Student: The target is the MGS-like domain of the carbamoyl phosphate synthase large chain from Clostridium perfringens, and the binder is a nanobody.
Target sequence: MYTGDKGKTILATIKKHDKKEFMELSKDLDKLGYNFIATTGTANELREAGIDAKEVRRIGEESPNIMDLIKNKEIDLVVNTPTKANDSKRDGFHIRRAAIERNIGVMTSLDTLKALVELQKEGAHNRELEVFNLI
Starting nanobody sequence: QVQLVETGGGLVQAGGSLRLSCAASGNNFGSFRMGWFRQAPGKQRELVAAIRRFGKTVYADSVKGRFTISRDNTKGSVYLQMNSLKPEDTAVYYCAAAVGGLDEKAFKYWGRGTQVTVSS
Both are numbered sequentially along the chain shown, not by an antibody scheme. Where does the nanobody sit?

Tutor: Mostly against the target stretches Asp30 to Phe36 and Gly50 to Lys54, with Thr9 nearby. In CDR1, Arg33 forms a salt bridge with target Asp30 and hydrogen-bonds to Asn35 and to the backbone of Asp30 and Tyr34. In CDR2, Arg52 also pairs with target Asp30, while Phe54 packs among target Thr9, Asn35, Ile37, Asp52, Ala53 and Lys54. In CDR3, Asp103 lies near target Glu128, a like charge. Structures and binding effects alike are computed, not measured, and the predictions may be mistaken.

Student: Round 1 makes two edits: Arg53 to Lys in CDR2 and Asp103 to Glu in CDR3. What happens?

Tutor: The edited design is more likely to bind, by the model, and becomes the running best. Lys53 keeps what Arg53 had: hydrogen bonds to target Thr9 and Asp52, and packing on Asn35. Asp103 sat close to target Glu128, whereas Glu103 has no steady contact. Less repulsion between like charges may help, but the two edits can't be separated.

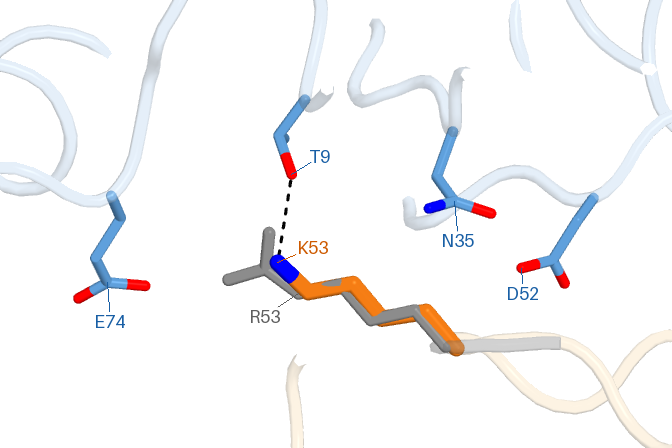
Arg53 to Lys beside target Thr9, Asn35, Asp52 and Glu74, with the old side chain gray, the new one orange and the target's residues blue. Only one of the repeated predictions is pictured each time, with dashes for its possible hydrogen bonds; the text follows the consensus of the predictions, so the two can differ.

Student: Round 2 changes Arg33 to Lys, Arg52 to Met and Phe54 to Ile, all on the running best. Does it hold?

Tutor: No, predicted affinity is far lower, and the running best stays. The model finds no arrangement it trusts, so the new contacts can't be read. At stake are the salt bridges of Arg33 and Arg52 to target Asp30, and the packing of Phe54, which now also reaches target Phe36. Uncharged Met cannot replace a salt bridge, which probably contributes.

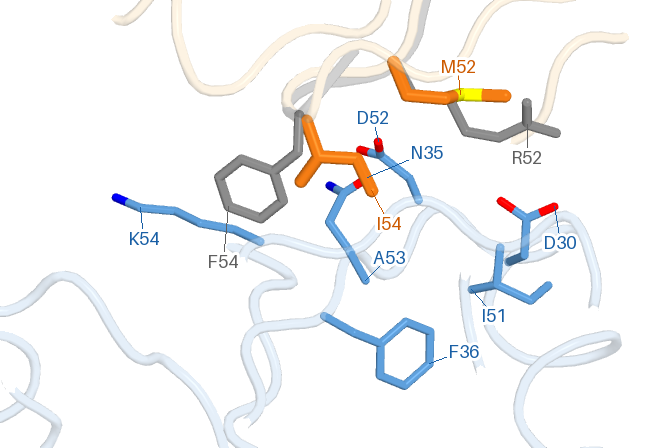
Phe54 to Ile and Arg52 to Met, laid onto the earlier design's pose, near target Asp30, Asn35, Phe36 and Asp52.

Student: Round 3 edits three CDR2 neighbors: Phe54 to Leu, Gly55 to Thr and Lys56 to Leu. How does that fare?

Tutor: These edits are predicted to destabilize the complex badly, so they are dropped. In the running best, all three residues hydrogen-bond through their backbones to target Asp52, Phe54 fills the patch around Phe36 and Ile37, and Lys56 packs on Gly50. No dependable pose replaces this. Leu is smaller than Phe and not aromatic, so it may fill the patch poorly, though any of the three could be to blame.

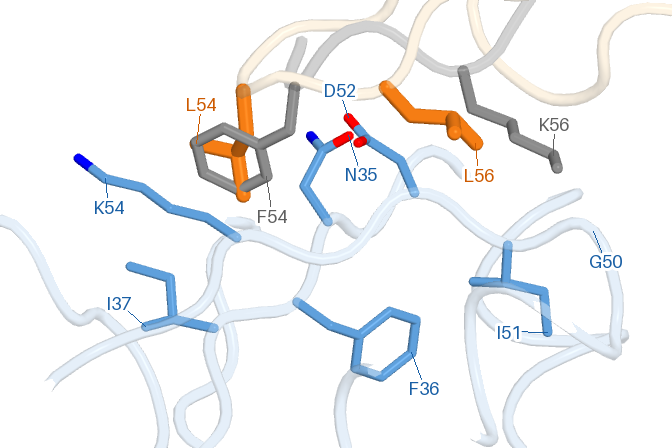
Phe54 to Leu and Lys56 to Leu near target Phe36, Ile37, Gly50 and Asp52.

Student: Round 4 tries Arg52 to Asn with Phe54 to Asp. Better or worse?

Tutor: Far less likely to bind, by the model; the running best is unchanged. Arg52's salt bridge with target Asp30 and Phe54's broad packing both give way to a prediction without a reliable pose. Asp54 would put a negative charge close to target Asp52, a likely source of repulsion.

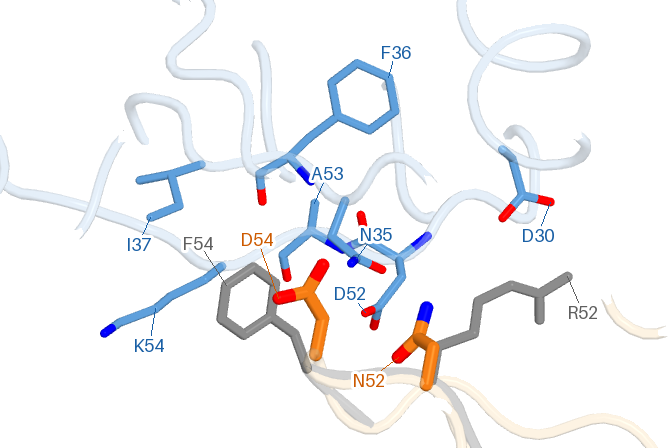
Phe54 to Asp and Arg52 to Asn, laid onto the earlier design's pose, near target Asp30, Phe36, Ile37 and Asp52.

Student: Round 5 combines Lys53 to Thr, Phe54 to His and, in CDR3, Val99 to Gln. What does the model say?

Tutor: Predicted affinity drops sharply, and the edits are not kept. Lys53 had bonded to target Thr9 and packed on Asn35, Phe54 had filled its patch, and Val99 had only grazed Asp5 and Lys8. The pose is now too uncertain to interpret. His is aromatic but more polar than Phe, which may suit the greasy part of the patch less well.

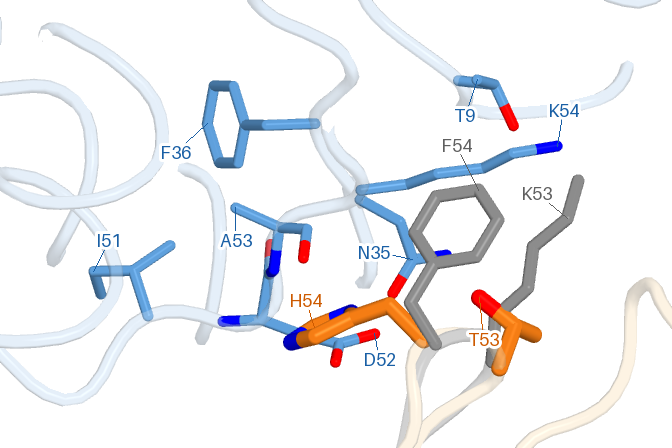
Phe54 to His and Lys53 to Thr, laid onto the earlier design's pose, near target Thr9, Asn35, Phe36 and Asp52.

Student: Round 6 puts in bulk: Arg52 to Tyr, Gly55 to Tyr and, in CDR3, Gly100 to Val. Does the extra surface pay?

Tutor: Not here: the complex is predicted to be much less stable, and the running best stands. This time the contacts are visible. Tyr52 still packs on target Asp52 but loses the salt bridge to Asp30, Tyr55 adds packing on Lys54, and Val100 packs on Leu32. Lys56 even picks up a salt bridge with Asp30. Against that, Arg33 loses its bond to target Asn35 and Phe54 its packing on Thr9. The new bulk may disturb its neighbors, but the contacts don't fully explain so large a drop.

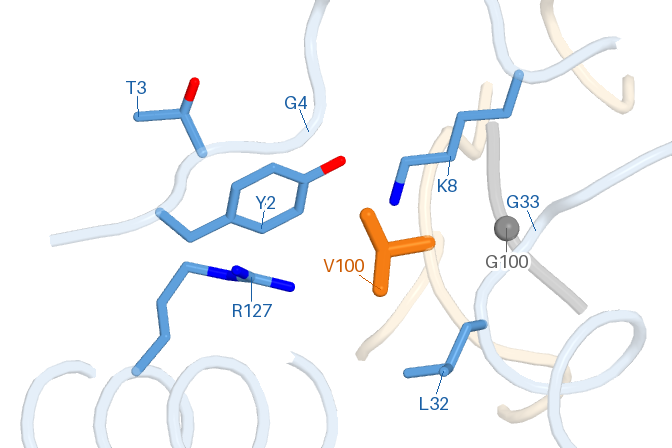
Gly100 to Val near target Lys8, Leu32 and Gly33.

Student: Round 7 replaces Arg33 with Tyr and Lys53 with Ser. And the outcome?

Tutor: Much less likely to bind, by the model, so neither edit is carried forward. Arg33 had its salt bridge and hydrogen bonds around target Asp30 and Asn35, and Lys53 its bond to Thr9; no trustworthy pose shows what follows. Both edits remove a positive charge from a site with two acidic residues, a plausible cost.

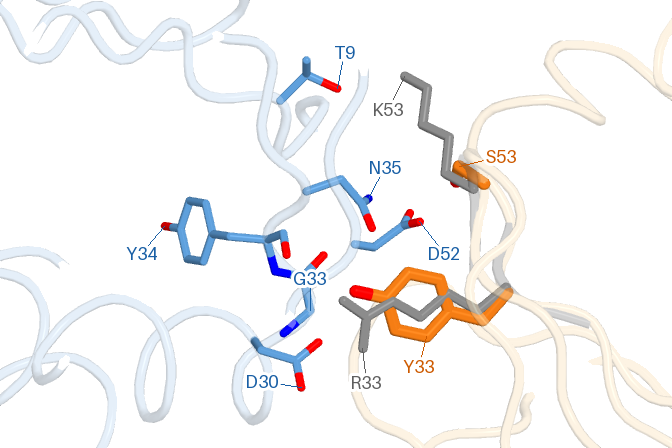
Arg33 to Tyr and Lys53 to Ser, laid onto the earlier design's pose, near target Thr9, Asp30, Asn35 and Asp52.

Student: Round 8 keeps the charge with Arg33 to Lys, and adds Gly55 to Asn. Is that gentler?

Tutor: No. Predicted affinity is again far lower, and the running best remains. The nanobody takes up a different pose, in which neither Lys33 nor Asn55 holds a steady target contact. Arg can make more hydrogen bonds than Lys, so charge alone may not be enough at 33, but Gly55 to Asn could equally be responsible.

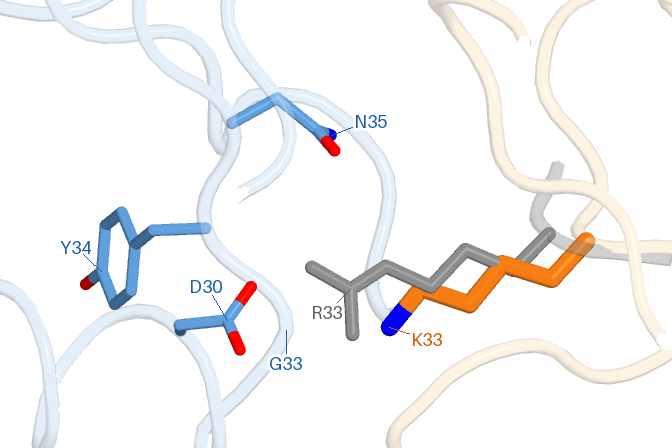
Arg33 to Lys near target Asp30, Gly33, Tyr34 and Asn35.

Student: Round 9 is Arg33 to Gln, Phe54 to Ile and, in CDR3, Gly101 to Ser. Any improvement?

Tutor: None; the trio is predicted to destabilize the complex strongly and is set aside. Arg33 and Phe54 lose their defined roles, and Gly101, which had touched target Asp30 to Gly33 only lightly, has no readable replacement. Gln is polar but uncharged, so it cannot form Arg33's salt bridge with target Asp30.

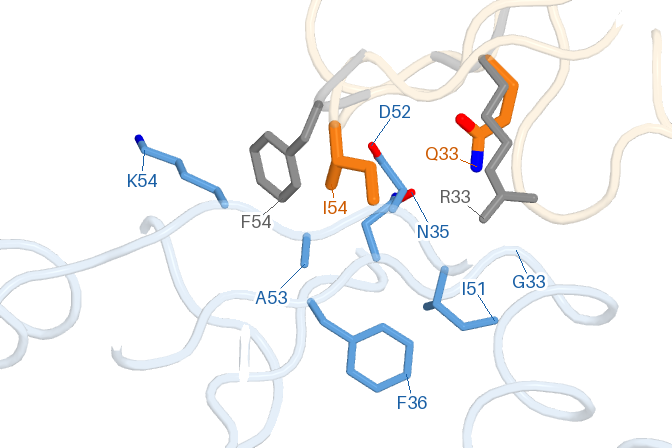
Phe54 to Ile and Arg33 to Gln, laid onto the earlier design's pose, near target Gly33, Asn35, Phe36 and Asp52.

Student: Round 10 edits one residue in each loop: Arg33 to Leu, Lys56 to Thr and Gly100 to Arg. What comes of it?

Tutor: The model rates it far less likely to bind, and the running best is kept. The pose shifts, and Leu33 and Arg100 have no steady target contact. Thr56, however, keeps the backbone bond to target Asp52 and adds a side-chain one. Uncharged Leu cannot pair with target Asp30, a probable part of the loss.

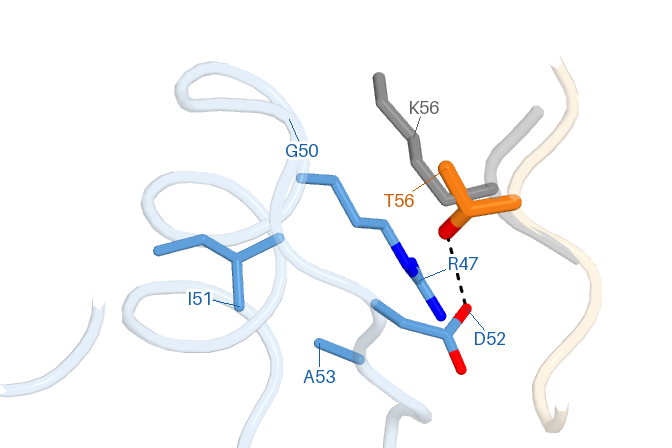
Lys56 to Thr near target Arg47, Gly50, Ile51, Asp52 and Ala53.

Student: Round 11 has Lys53 to Ala, Lys56 to Arg and Gly100 to Glu. Where does that land?

Tutor: Well below the running best in predicted affinity, so it is rejected. Lys53's bond to target Thr9 and Lys56's packing on Gly50 and Asp52 vanish into an unreliable pose. Ala53 is too short and nonpolar to replace Lys53's side-chain bond, though the other edits may matter as much.

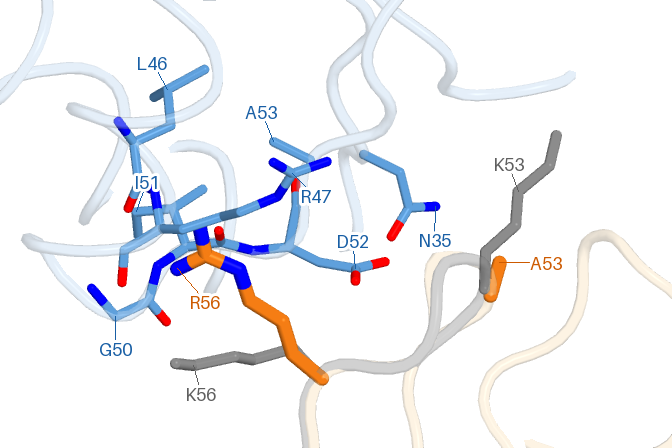
Lys56 to Arg and Lys53 to Ala, laid onto the earlier design's pose, near target Asn35, Gly50, Asp52 and Ala53.

Student: Round 12 pairs Phe54 to Leu with Lys56 to Asn. Does it do better?

Tutor: It is predicted to weaken the complex greatly, and the running best holds. Once more, no settled pose replaces Phe54's packing around target Phe36 or Lys56's contacts with Asp52. The smaller, non-aromatic Leu is a reasonable suspect, but Asn56 can't be cleared.

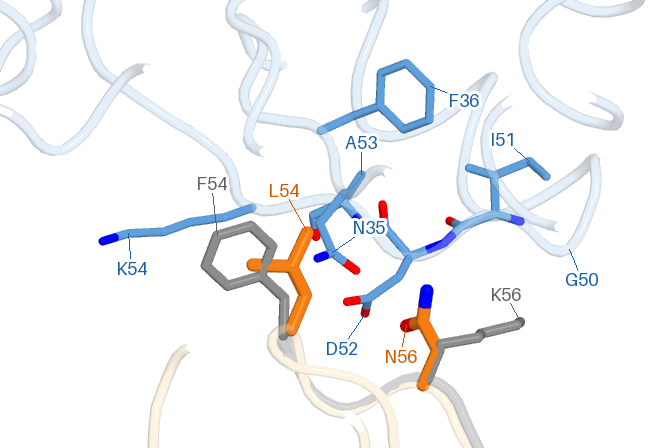
Phe54 to Leu and Lys56 to Asn, laid onto the earlier design's pose, near target Phe36, Gly50, Asp52 and Lys54.

Student: Round 13 makes Ser31 to Asn in CDR1 and Lys56 to Thr in CDR2. What is the verdict?

Tutor: Predicted affinity is higher, and this becomes the running best. Thr56 keeps Lys56's packing on target Gly50 and Asp52 and its backbone bond, then adds a side-chain hydrogen bond to Asp52. Asn31 brushes target Gly7, where Ser31 had no steady contact, and the unedited Tyr109 gains a bond to Asp5. Thr's small polar side chain seems to suit this spot, though the credit is shared with Asn31.

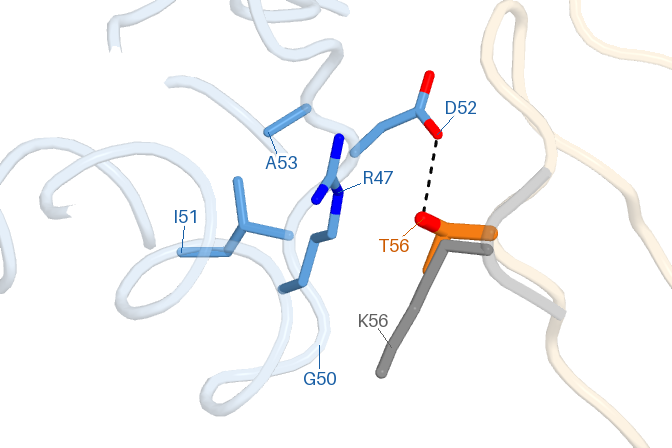
Lys56 to Thr near target Arg47, Gly50, Ile51, Asp52 and Ala53.

Student: Round 14 takes Arg52 to Ser and Gly101 to Ala. How does it compare?

Tutor: Far less likely to bind, by the model, so the running best stays. Arg52's salt bridge with target Asp30 and packing on Asp52 are replaced by nothing the model is sure of. Ser carries no charge to offer Asp30, which may explain part of the fall; the effect of Ala101 is unknown.

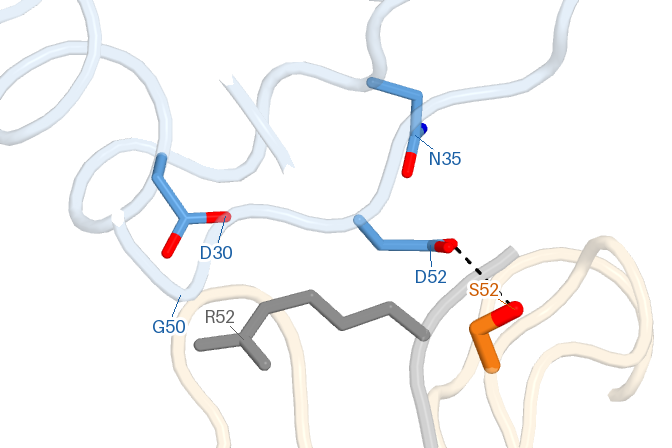
Arg52 to Ser near target Asp30, Asn35, Gly50 and Asp52.

Student: Round 15 edits Gly30 to Val and Phe32 to Tyr in CDR1, and Val99 to Thr in CDR3. What changes?

Tutor: The trio is predicted to stabilize the complex and becomes the running best. Tyr32 keeps Phe32's packing on target Asp5 and adds a hydrogen bond to it, a likely benefit of its hydroxyl. Thr99 touches Asp5 more lightly than Val99 did, Val30 makes no steady contact, and Asn31 now packs on target Gly7. No single edit is isolated.

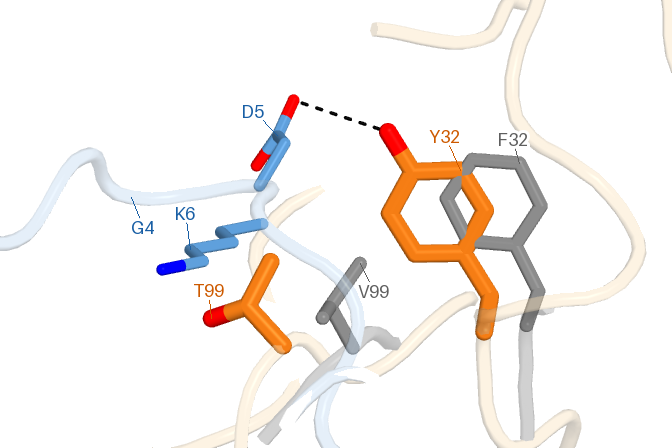
Val99 to Thr and Phe32 to Tyr near target Gly4, Asp5 and Lys6.

Student: Round 16 changes Thr57 to Ala in CDR2 and Gly100 to Leu in CDR3. Does it add anything?

Tutor: It adds contact but not predicted affinity, which falls far below the running best. Leu100 packs on target Leu32, while position 57 has no steady contact before or after. Meanwhile Arg33 loses its bond to target Asn35, Tyr109 its bond to Asp5, and Asn31 its packing on Gly7. Leu's bulk where Gly sat may be the cause.

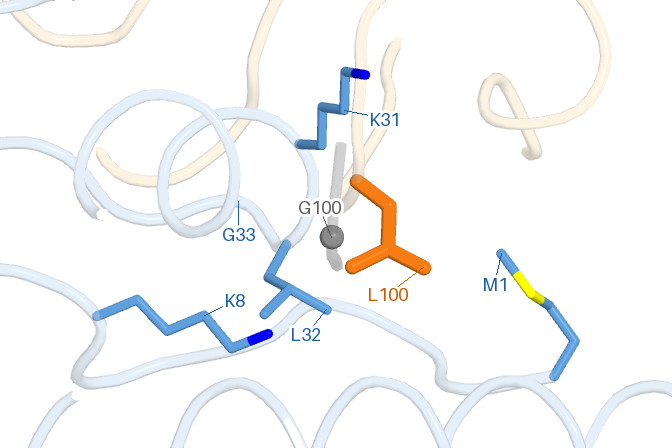
Gly100 to Leu near target Lys8, Lys31, Leu32 and Gly33.

Student: So which design is the overall best?

Tutor: The one from round 15, predicted to bind far better than the start.
Final nanobody sequence: QVQLVETGGGLVQAGGSLRLSCAASGNNFVNYRMGWFRQAPGKQRELVAAIRKFGTTVYADSVKGRFTISRDNTKGSVYLQMNSLKPEDTAVYYCAAATGGLEEKAFKYWGRGTQVTVSS

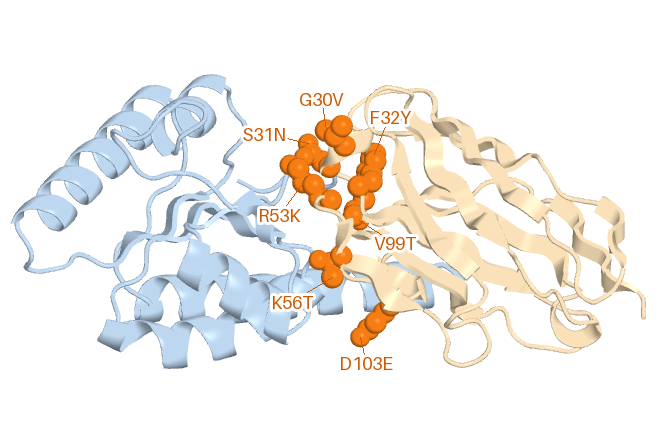
The whole final complex, target pale blue and nanobody pale orange, with the side chains that differ from the start as orange spheres.

Student: What does this target want from a binder?

Tutor: The predictions favor positive charge facing target Asp30: keep Arg at 33 and 52, since every replacement tried there sits in a much weaker design. They favor Phe at 54, over the patch around target Phe36 and Ile37; Leu, Ile, His and Asp all appear only in failures. At 53, Lys does well, while Thr, Ser and Ala do not. Position 56 suits a small polar Thr bonded to target Asp52, provided Arg33 stays, as Thr56 also appears in a failed round without it. Tyr at 32 looks useful beside target Asp5. It seems wise to leave Gly at 55, 100 and 101, and to avoid acidic side chains close to target Asp52 or Glu128. Every round combines edits, so these are leanings, not proofs.